Side-chain edits in a minibinder against RpfC

A phenylalanine stood out from a helix of the target, with isoleucines beside it, a glutamate one turn before it and an arginine one turn after. This was the site under study on the sensory/regulatory protein RpfC from Bacteroidota.

The target sequence, possibly a single domain of the protein, was: MKATTPARLKRVLLIDDNEIDNFINERIITSTNFSEECTVKTSADAAVDYLKGVGSNTEVLPQLIFLDLNMPGKDGFAFLEIFNTLEKGIRDFCRVVVLSSSISPEDINRASAHPNVIKYLNKPLAEKYLEAIEL

The starting design was a helical minibinder of 94 residues: SLKEKLDKALEQFLKDLAELKKEKDAKKIKEKLFEVGKSLFTLKRLNAGEEEPDEKKAEKAGKRMVKMLEKYQKKYGKKKATPKKVLSAHLKNQ

A model of the two together, with the target as the first chain:
């Protein structure tokens, strides 16, 4: 579905190694006209490389990052640690929503303590979740 | 409306996927994978703007998904060739 009105956001980034979840979440993002562009990276390293390649250029940086915690190798917490080392322009512009299957209070508390994490959501994404995100 | 059809198709796909995830019986796994293949096809067509996805093509997509599982199981063995891996491989090639 392509809307004739501008999407709510210009760019979002999905970080999740799970192709099924990425397909579902990308379709929810597009069907609700939440973002004009949706970039998918299937690893923490690929996501870091992408952000470094953009740098502090807010015209092309994602406004919102949907981050899965459970990824092989470098998990979502590792991504958040590396994110803290990126350029100030990136860190000041990008907000993070954790999107995970984990209901662990430890995971929720740990993720929510990160200054860029604005929300912790359980998979799958839903229209009501997107409506509740305030930027 | 197309949005209503999209919402219903996504809901159906999620239901079919949940039913497949629960299933342990090998014969029923193939039946539920068939349903996932159908609902995924319908969802993809609606997402591409096709207001009335073809049911016969959806059935063919379901059959192809089951054949893919069978081919993977024959090649790699049943432990490595799970319905989740087949679906992931299908989405990766799309």
């Amino acid at each position: 579905m392509k809307a004739t009105t501008p999407a709510r956001l210009k760019r979002v980034l999905l970080i999740d190694d799970n192709e099924i979840d990425n397909f579902i979440n990308e379709r929810i993002i597009t069907s609700t006209n939440f973002s004009e562009e949706c970039t998918v990276k299937t690893s923490a390293d690929a996501a870091v490389d992408y952000l470094k390649g953009v740098g502090s250029n807010t015209e092309v940086l994602p406004q919102l990052i949907f981050l899965d915690l459970n990824m092989p190798g470098k998990d979502g917490f590792a991504f958040l640690e590396i994110f803290n080392t990126l350029e100030k322009g990136i860190r000041d512009f990008c907000r993070v929503v954790v999107l995970s299957s984990s209901i662990s209070p430890e995971d929720i508390n740990r993720a929510s303590a990160h200054p860029n994490v604005i929300k912790y959501l359980n998979k799958p994404l839903a229209e009501k979740y997107l409506e509740a995100i305030e930027l | 409306s197309l949005k209503e059809k999209l919402d219903k198709a996504l809901e159906q796909f999620l239901k079919d996927l949940a039913e497949l995830k629960k299933e342990k019986d090998a014969k029923k796994i193939k039946e539920k994978l068939f349903e996932v293949g159908k609902s995924l096809f319908t969802l993809k067509r609606l997402n591409a703007g096709e207001e009335e996805p073809d049911e016969k093509k959806a059935e063919k997509a379901g059959k192809r998904m089951v054949k893919m599982l069978e081919k993977y199981q024959k090649k790699y063995g049943k432990k490595k060739a799970t319905p989740k891996k087949v679906l992931s491989a299908h989405l990766k090639n799309q």

All structures here were computed rather than measured, so every effect on binding should be read as a prediction.

At the start, the binder's first helix lay against the target's Phe23, Ile24 and Ile28, its second helix against Phe23 and Arg27, and its fourth against Ile20 and Phe23. Each round edited the baseline, meaning the best design so far, and was compared with it.

Round 1 made L2K and K3E at the beginning of the binder's first helix. Leu2 and Lys3 both rested on the target's Met1, and Lys3 formed a salt bridge with the target's Glu127. The pair was expected to hurt, and was dropped. No reliable binding pose emerged. Putting a negative charge near Glu127 was one plausible cause, and losing a nonpolar contact with Met1 was another.

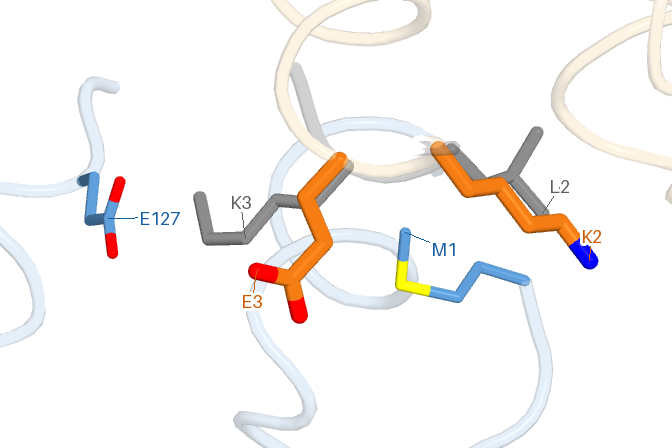
L2K and K3E are overlaid on the earlier pose near target Met1 and Glu127, with old side chains gray, new ones orange and target residues blue. Only one of the repeated predictions is pictured each time, with dashes for its possible hydrogen bonds; a bond that most other predictions lack is treated as absent in the text.

Round 2 tried K3W alone, replacing the same lysine that met the target's Met1 and Glu127. This was computed to be unfavorable. The binder's placement became uncertain, perhaps because a bulky, neutral ring could not stand in for the salt bridge.

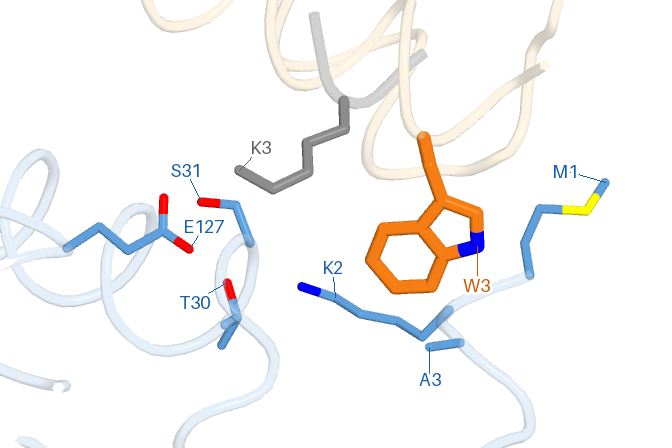
K3W is shown with target residues including Met1, Thr30, Ser31 and Glu127.

Round 3 moved to the fourth helix with K84M, where the lysine had only grazed the target's Asn18 and Ile20. The edit was expected to help, and it entered the baseline. Met84 made only light contact with Ile20, so the contacts explained little. An uncharged, nonpolar side chain may simply have been a better neighbor for an isoleucine.

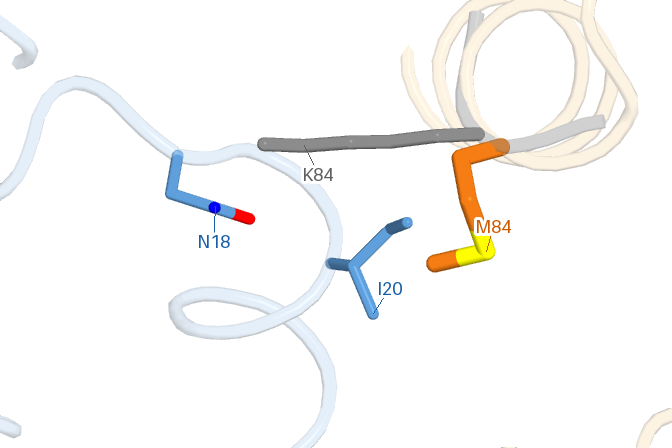
K84M appears beside target Asn18 and Ile20.

In round 4, K92Y replaced a fourth-helix lysine that lay against the target's Glu19. The substitution was computed to be unfavorable, and Lys92 stayed. Tyr92 still lay against Glu19, leaving no obvious explanation, although a rigid aromatic ring may have fitted this edge of the site poorly.

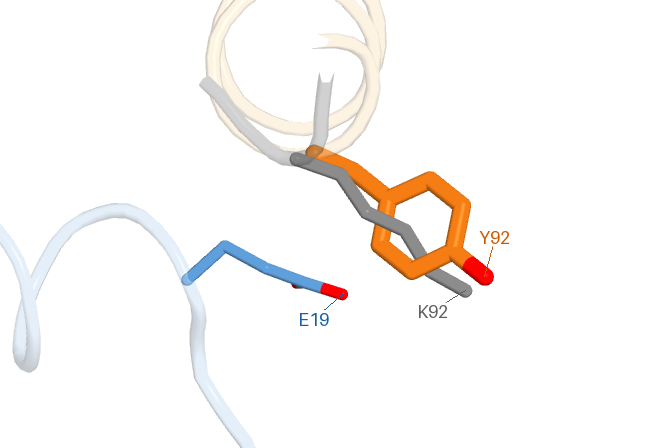
K92Y is drawn with target Glu19.

Round 5 combined S88Y with K92Y. The serine had sat against the target's Ile20, and the lysine against Glu19. Together these edits were expected to hurt badly, and they yielded no dependable pose. Since K92Y alone had cost less, the extra damage probably came from forcing a large ring into the space of a serine.

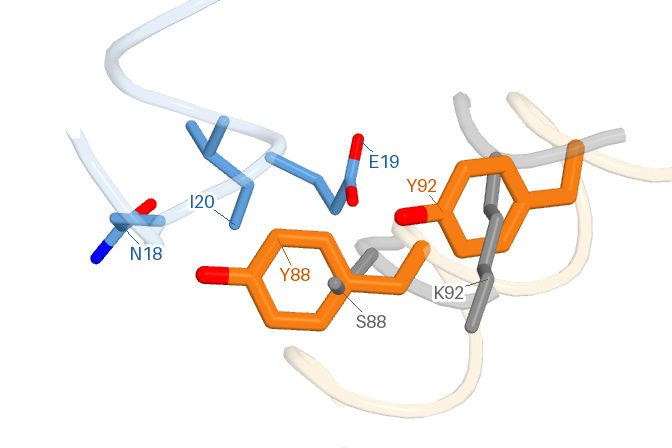
S88Y and K92Y are overlaid on the earlier pose beside target Asn18, Glu19 and Ile20.

Round 6 brought L43V, L87P and K92G, at positions that touched the target's Phe23, Ile20 and Glu19, respectively. The set was computed to be strongly unfavorable. The binder could not be placed with any certainty. Proline interrupts a helix's backbone hydrogen bonds, glycine loosens a helix, and valine has less reach than leucine, so any of them could have contributed.

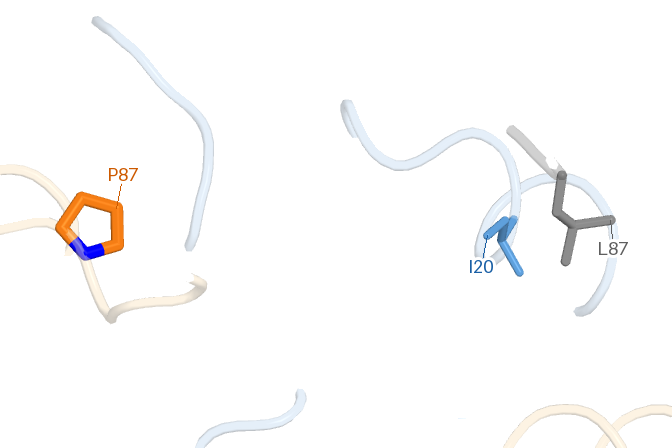
L87P is overlaid on the earlier pose next to target Ile20.

Round 7 paired K3W with L14E. The binder's Lys3 held its salt bridge to the target's Glu127, while Leu14 leaned on the target's Ile24. This combination was expected to hurt, and the baseline stood. No clear pose was found. A carboxylate would be a poor partner for isoleucine, but K3W had been unfavorable by itself, so the part played by L14E remained unknown.

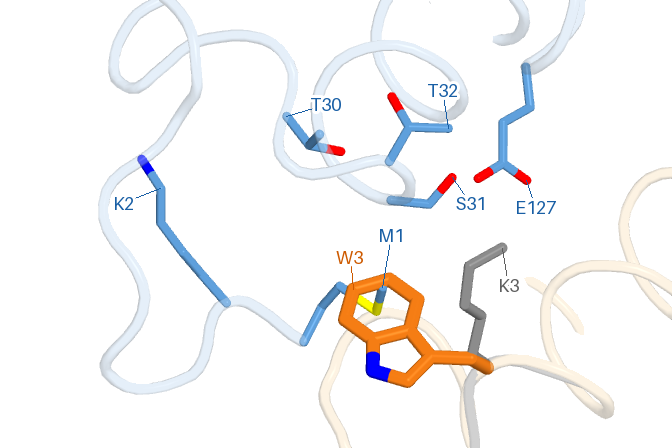
K3W is overlaid on the earlier pose among target residues including Met1, Ser31 and Glu127.

Round 8 made L6V, D7H and L87M. In the baseline, Leu6 had no lasting contact, Asp7 sat near the like charge of the target's Glu127, and Leu87 pressed on the target's Ile20. The result was computed to be unfavorable. Val6 brushed the target's Ser31, His7 found no regular partner, and Met87 stayed on Ile20. These contacts did not account for the decline; any relief of charge repulsion was apparently outweighed.

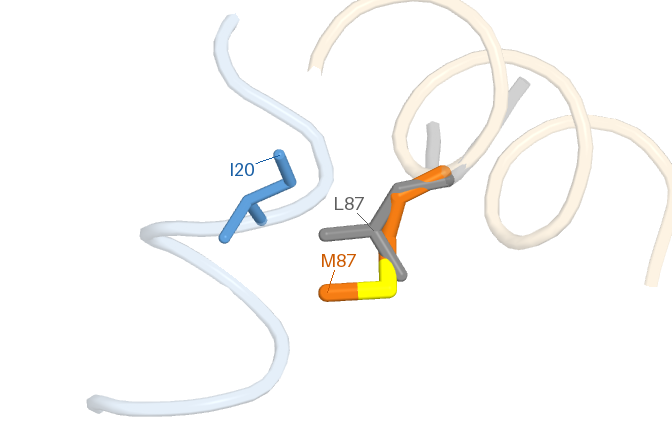
L87M is shown against target Ile20.

Round 9 introduced L10F, K44Q and E51D. Leu10 had touched the target's Ile28, Lys44 had lain along the target's Phe23, and Glu51, in a loop, had no consistent contact. The trio was expected to help greatly, and all three joined K84M in the baseline.

Phe10 now spread across the target's Ile24, Arg27 and Ile28, while Gln44 only skimmed Phe23 and Asp51 remained without a partner. Nearby, the binder's Leu6 settled against Arg27, and its Asn47 gained a hydrogen bond to that arginine. Fuller coverage of a nonpolar patch by the aromatic ring was the most attractive explanation, but none of these edits was tested alone.

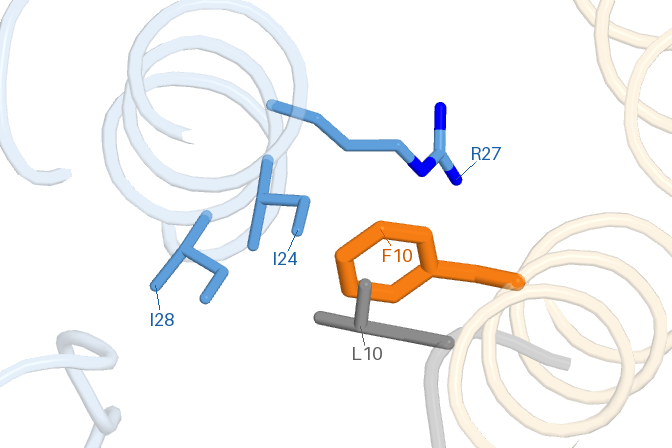
L10F appears with target Ile24, Arg27 and Ile28.

Round 10 combined two reversions, F10L and M84K, with L91F. Phe10 covered the target's Ile24, Arg27 and Ile28, Met84 by now rested on Ile20, and Leu91 met Glu19, Ile20 and Phe23. The variant was computed to be highly unfavorable, with no trustworthy pose. It undid edits from two earlier gains and may also have crowded position 91, and those effects could not be separated.

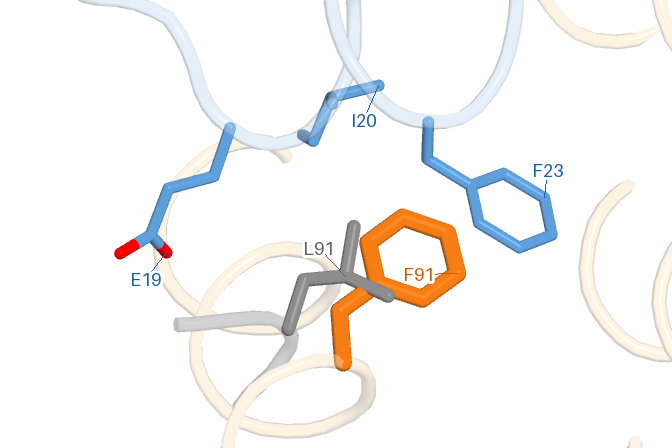
L91F is drawn among target Glu19, Ile20 and Phe23.

Round 11 tested L6Q, changing a leucine that leaned on the target's Arg27. Predicted binding was essentially unchanged, and the edit was not adopted in this round. Gln6 made a hydrogen bond with Arg27 involving the backbone, and the binder's Ser88 gained one to the target's Glu19. The polar contacts may have roughly repaid the lost packing.

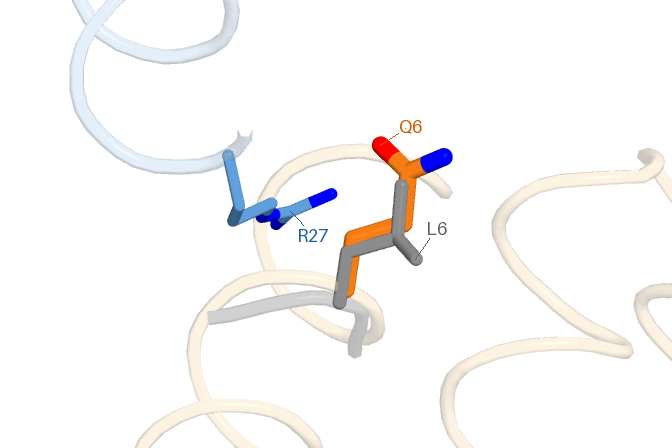
L6Q is shown beside target Arg27.

In round 12, S88F replaced a serine that lightly touched the target's Glu19 and Ile20. This single edit was expected to hurt severely. The binder had no well-defined placement. Together with the earlier tyrosine, this suggested that the fourth helix ran too close to the target to admit a ring at position 88.

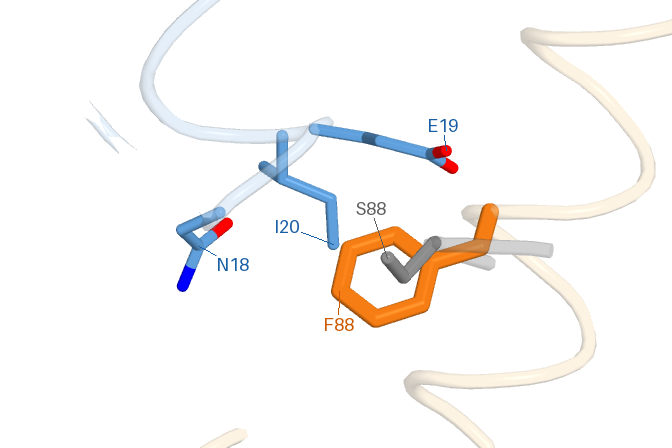
S88F appears near target Asn18, Glu19 and Ile20.

Round 13 joined F13Y to N47D. Phe13 nestled against the target's Phe23 and Ile24, and Asn47 was hydrogen-bonded to the target's Arg27. The pair was computed to be very unfavorable, and no convincing pose resulted. Burying a tyrosine hydroxyl among nonpolar side chains could have been costly, though this round alone could not assign the blame.

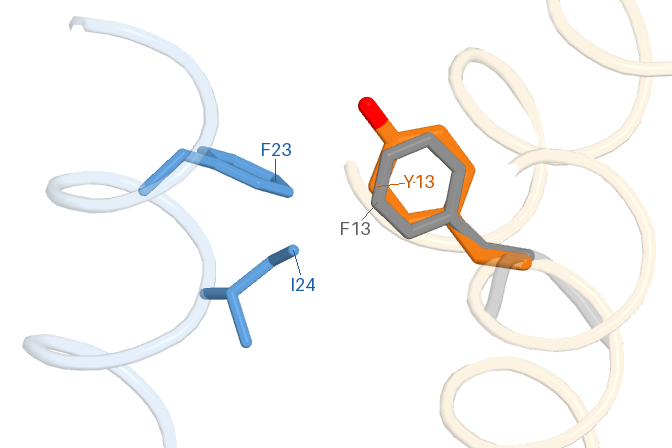
F13Y is overlaid on the earlier pose with target Phe23 and Ile24.

Round 14 joined L6Q to N47D. Both old residues met the target's Arg27, Leu6 through packing and Asn47 through its hydrogen bond. This pairing was computed to be favorable, and both edits passed into the baseline.

Asp47 lay against Arg27 and formed a salt bridge with it, Gln6 just brushed the arginine, and the binder's Gln44 closed onto the target's Phe23. Because L6Q alone had been neutral, the new charge pair was the likely source of the gain, at least alongside Gln6. That also pointed to F13Y as the probable trouble in round 13.

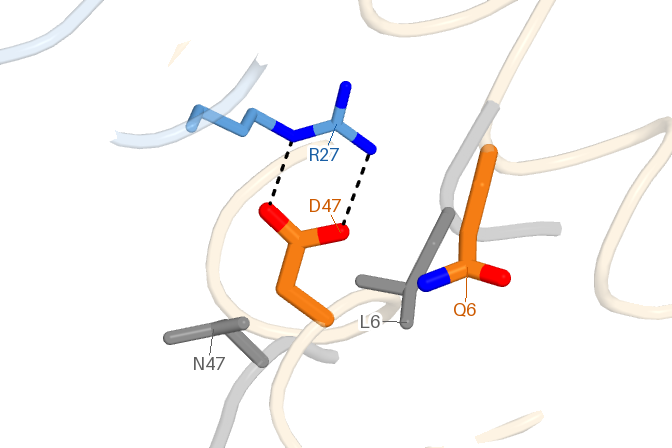
N47D and L6Q are drawn around target Arg27.

Round 15 tried F13W, enlarging the ring that sat on the target's Phe23 and Ile24. The edit was computed to be about neutral, so Phe13 remained. Trp13 kept the same partners. The position evidently had room for a larger ring, which suggested that any difficulty with tyrosine lay in where its hydroxyl landed.

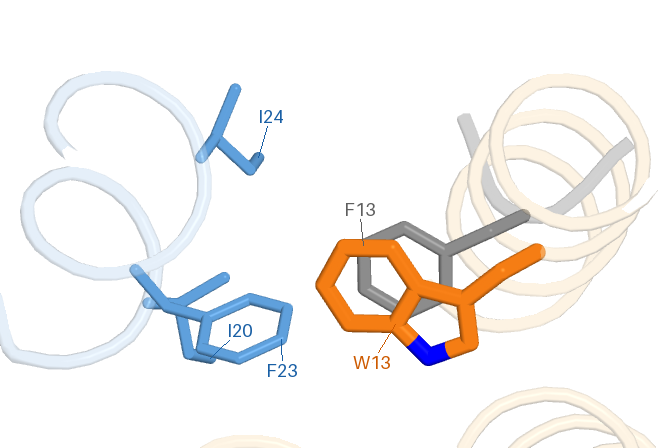
F13W is shown with target Ile20, Phe23 and Ile24.

Round 16 made Q44E, D47M and S88L. Gln44 had rested on the target's Phe23, Asp47 had paired with Arg27, and Ser88 had touched Ile20. These edits were expected to hurt a great deal. Glu44 lost steady contact, Met47 lay on Arg27 without a salt bridge, and Leu88 met Glu19 in place of Ile20. The binder's Phe13 also lost Ile24, and its Leu43 lost Arg27. The missing charge pair, a new charge near Phe23 and extra bulk at position 88 may together have loosened the interface.

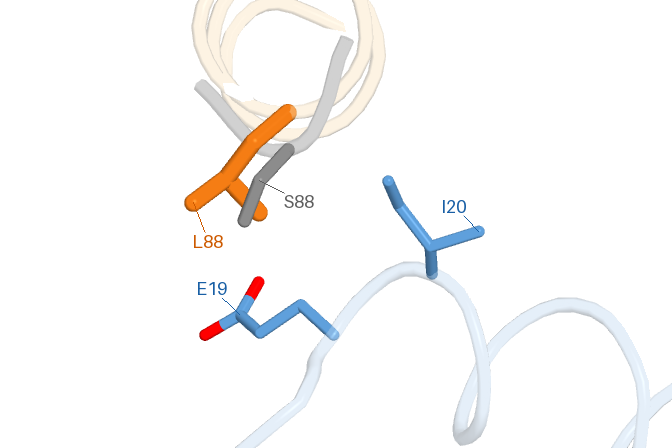
S88L appears beside target Glu19 and Ile20.

Round 17 coupled F13W with L87G, where Phe13 had covered the target's Phe23 and Ile24 and Leu87 had covered Ile20. The combination was computed to be strongly unfavorable. The binder took a different pose, with Trp13 on the target's Ile28 and Pro124, and Gly87 making no stable contact. As F13W alone had been tolerated, the glycine was the likelier cause, removing a nonpolar anchor and perhaps weakening the fourth helix.

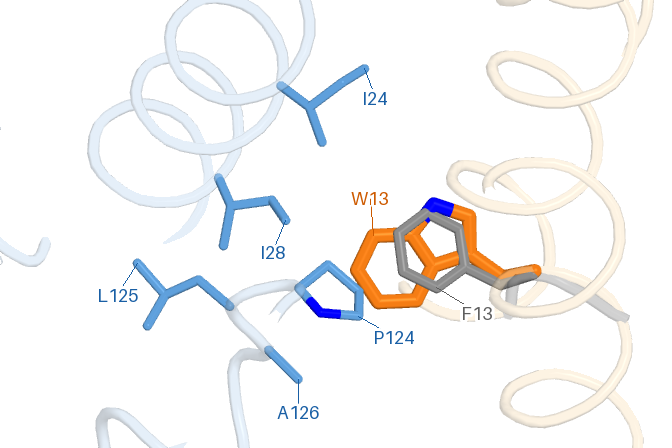
F13W is shown with the old binder overlaid on the new pose, near target Ile24, Ile28, Pro124, Leu125 and Ala126.

Round 18 made K92I, at the lysine lying against the target's Glu19. It was expected neither to help nor to hurt, and the baseline was kept. Ile92 still met Glu19, while the binder's Ser88 lost its packing against the target's Ile20. A positive charge therefore seemed dispensable here, despite the neighboring glutamate.

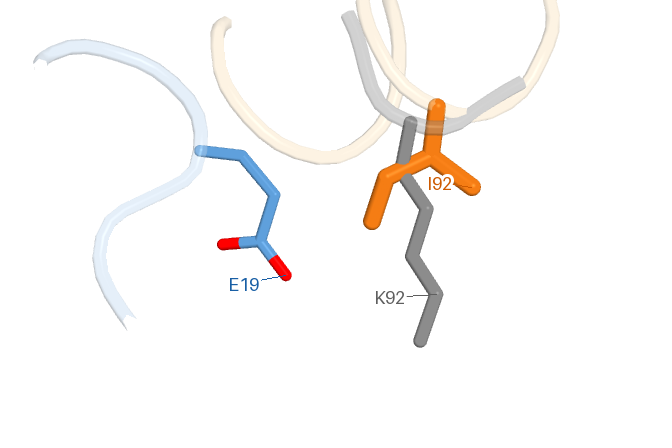
K92I is drawn next to target Glu19.

The best design overall was the one from round 14, carrying L6Q, L10F, K44Q, N47D, E51D and K84M. It was computed to be far more favorable than the start, and its interface was modelled with confidence.

Its sequence was: SLKEKQDKAFEQFLKDLAELKKEKDAKKIKEKLFEVGKSLFTLQRLDAGEDEPDEKKAEKAGKRMVKMLEKYQKKYGKKKATPMKVLSAHLKNQ

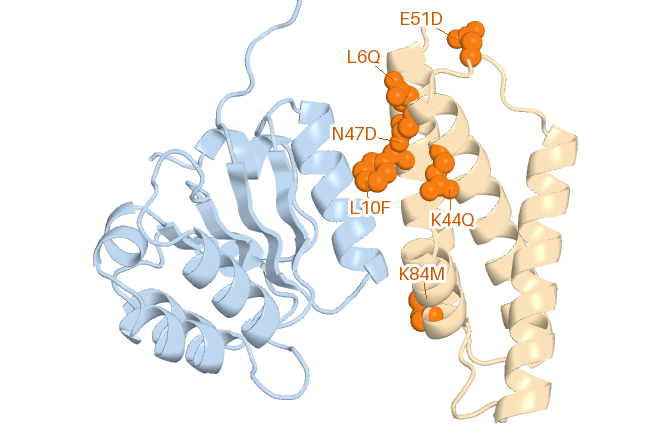
The whole final complex is shown with the target pale blue, the binder pale orange and the side chains that differ from the start as orange spheres.

What the predictions favored against this target was broad nonpolar coverage of its Ile20, Phe23, Ile24 and Ile28. On the binder's first helix, that meant phenylalanine at position 10, phenylalanine or tryptophan at 13, and leucine at 14. On the second helix, Leu40, Leu43 and Gln44 gathered around the target's Phe23, and an aspartate at 47 answered the charge of the target's Arg27. On the fourth, Leu87 and Leu91 covered the target's Ile20, methionine was preferred to lysine at 84, and a small serine suited 88. Position 92 accepted lysine or isoleucine beside the target's Glu19.

The predictions argued against bulk at binder position 88, tyrosine at 92, and trading Lys3 for tryptophan. Less directly, since the evidence came from combined edits, they also discouraged tyrosine at 13, glycine or proline at 87, and negative charges facing the nonpolar patch. The favored binder kept that patch closely covered and placed a carboxylate where the target's arginine could meet it.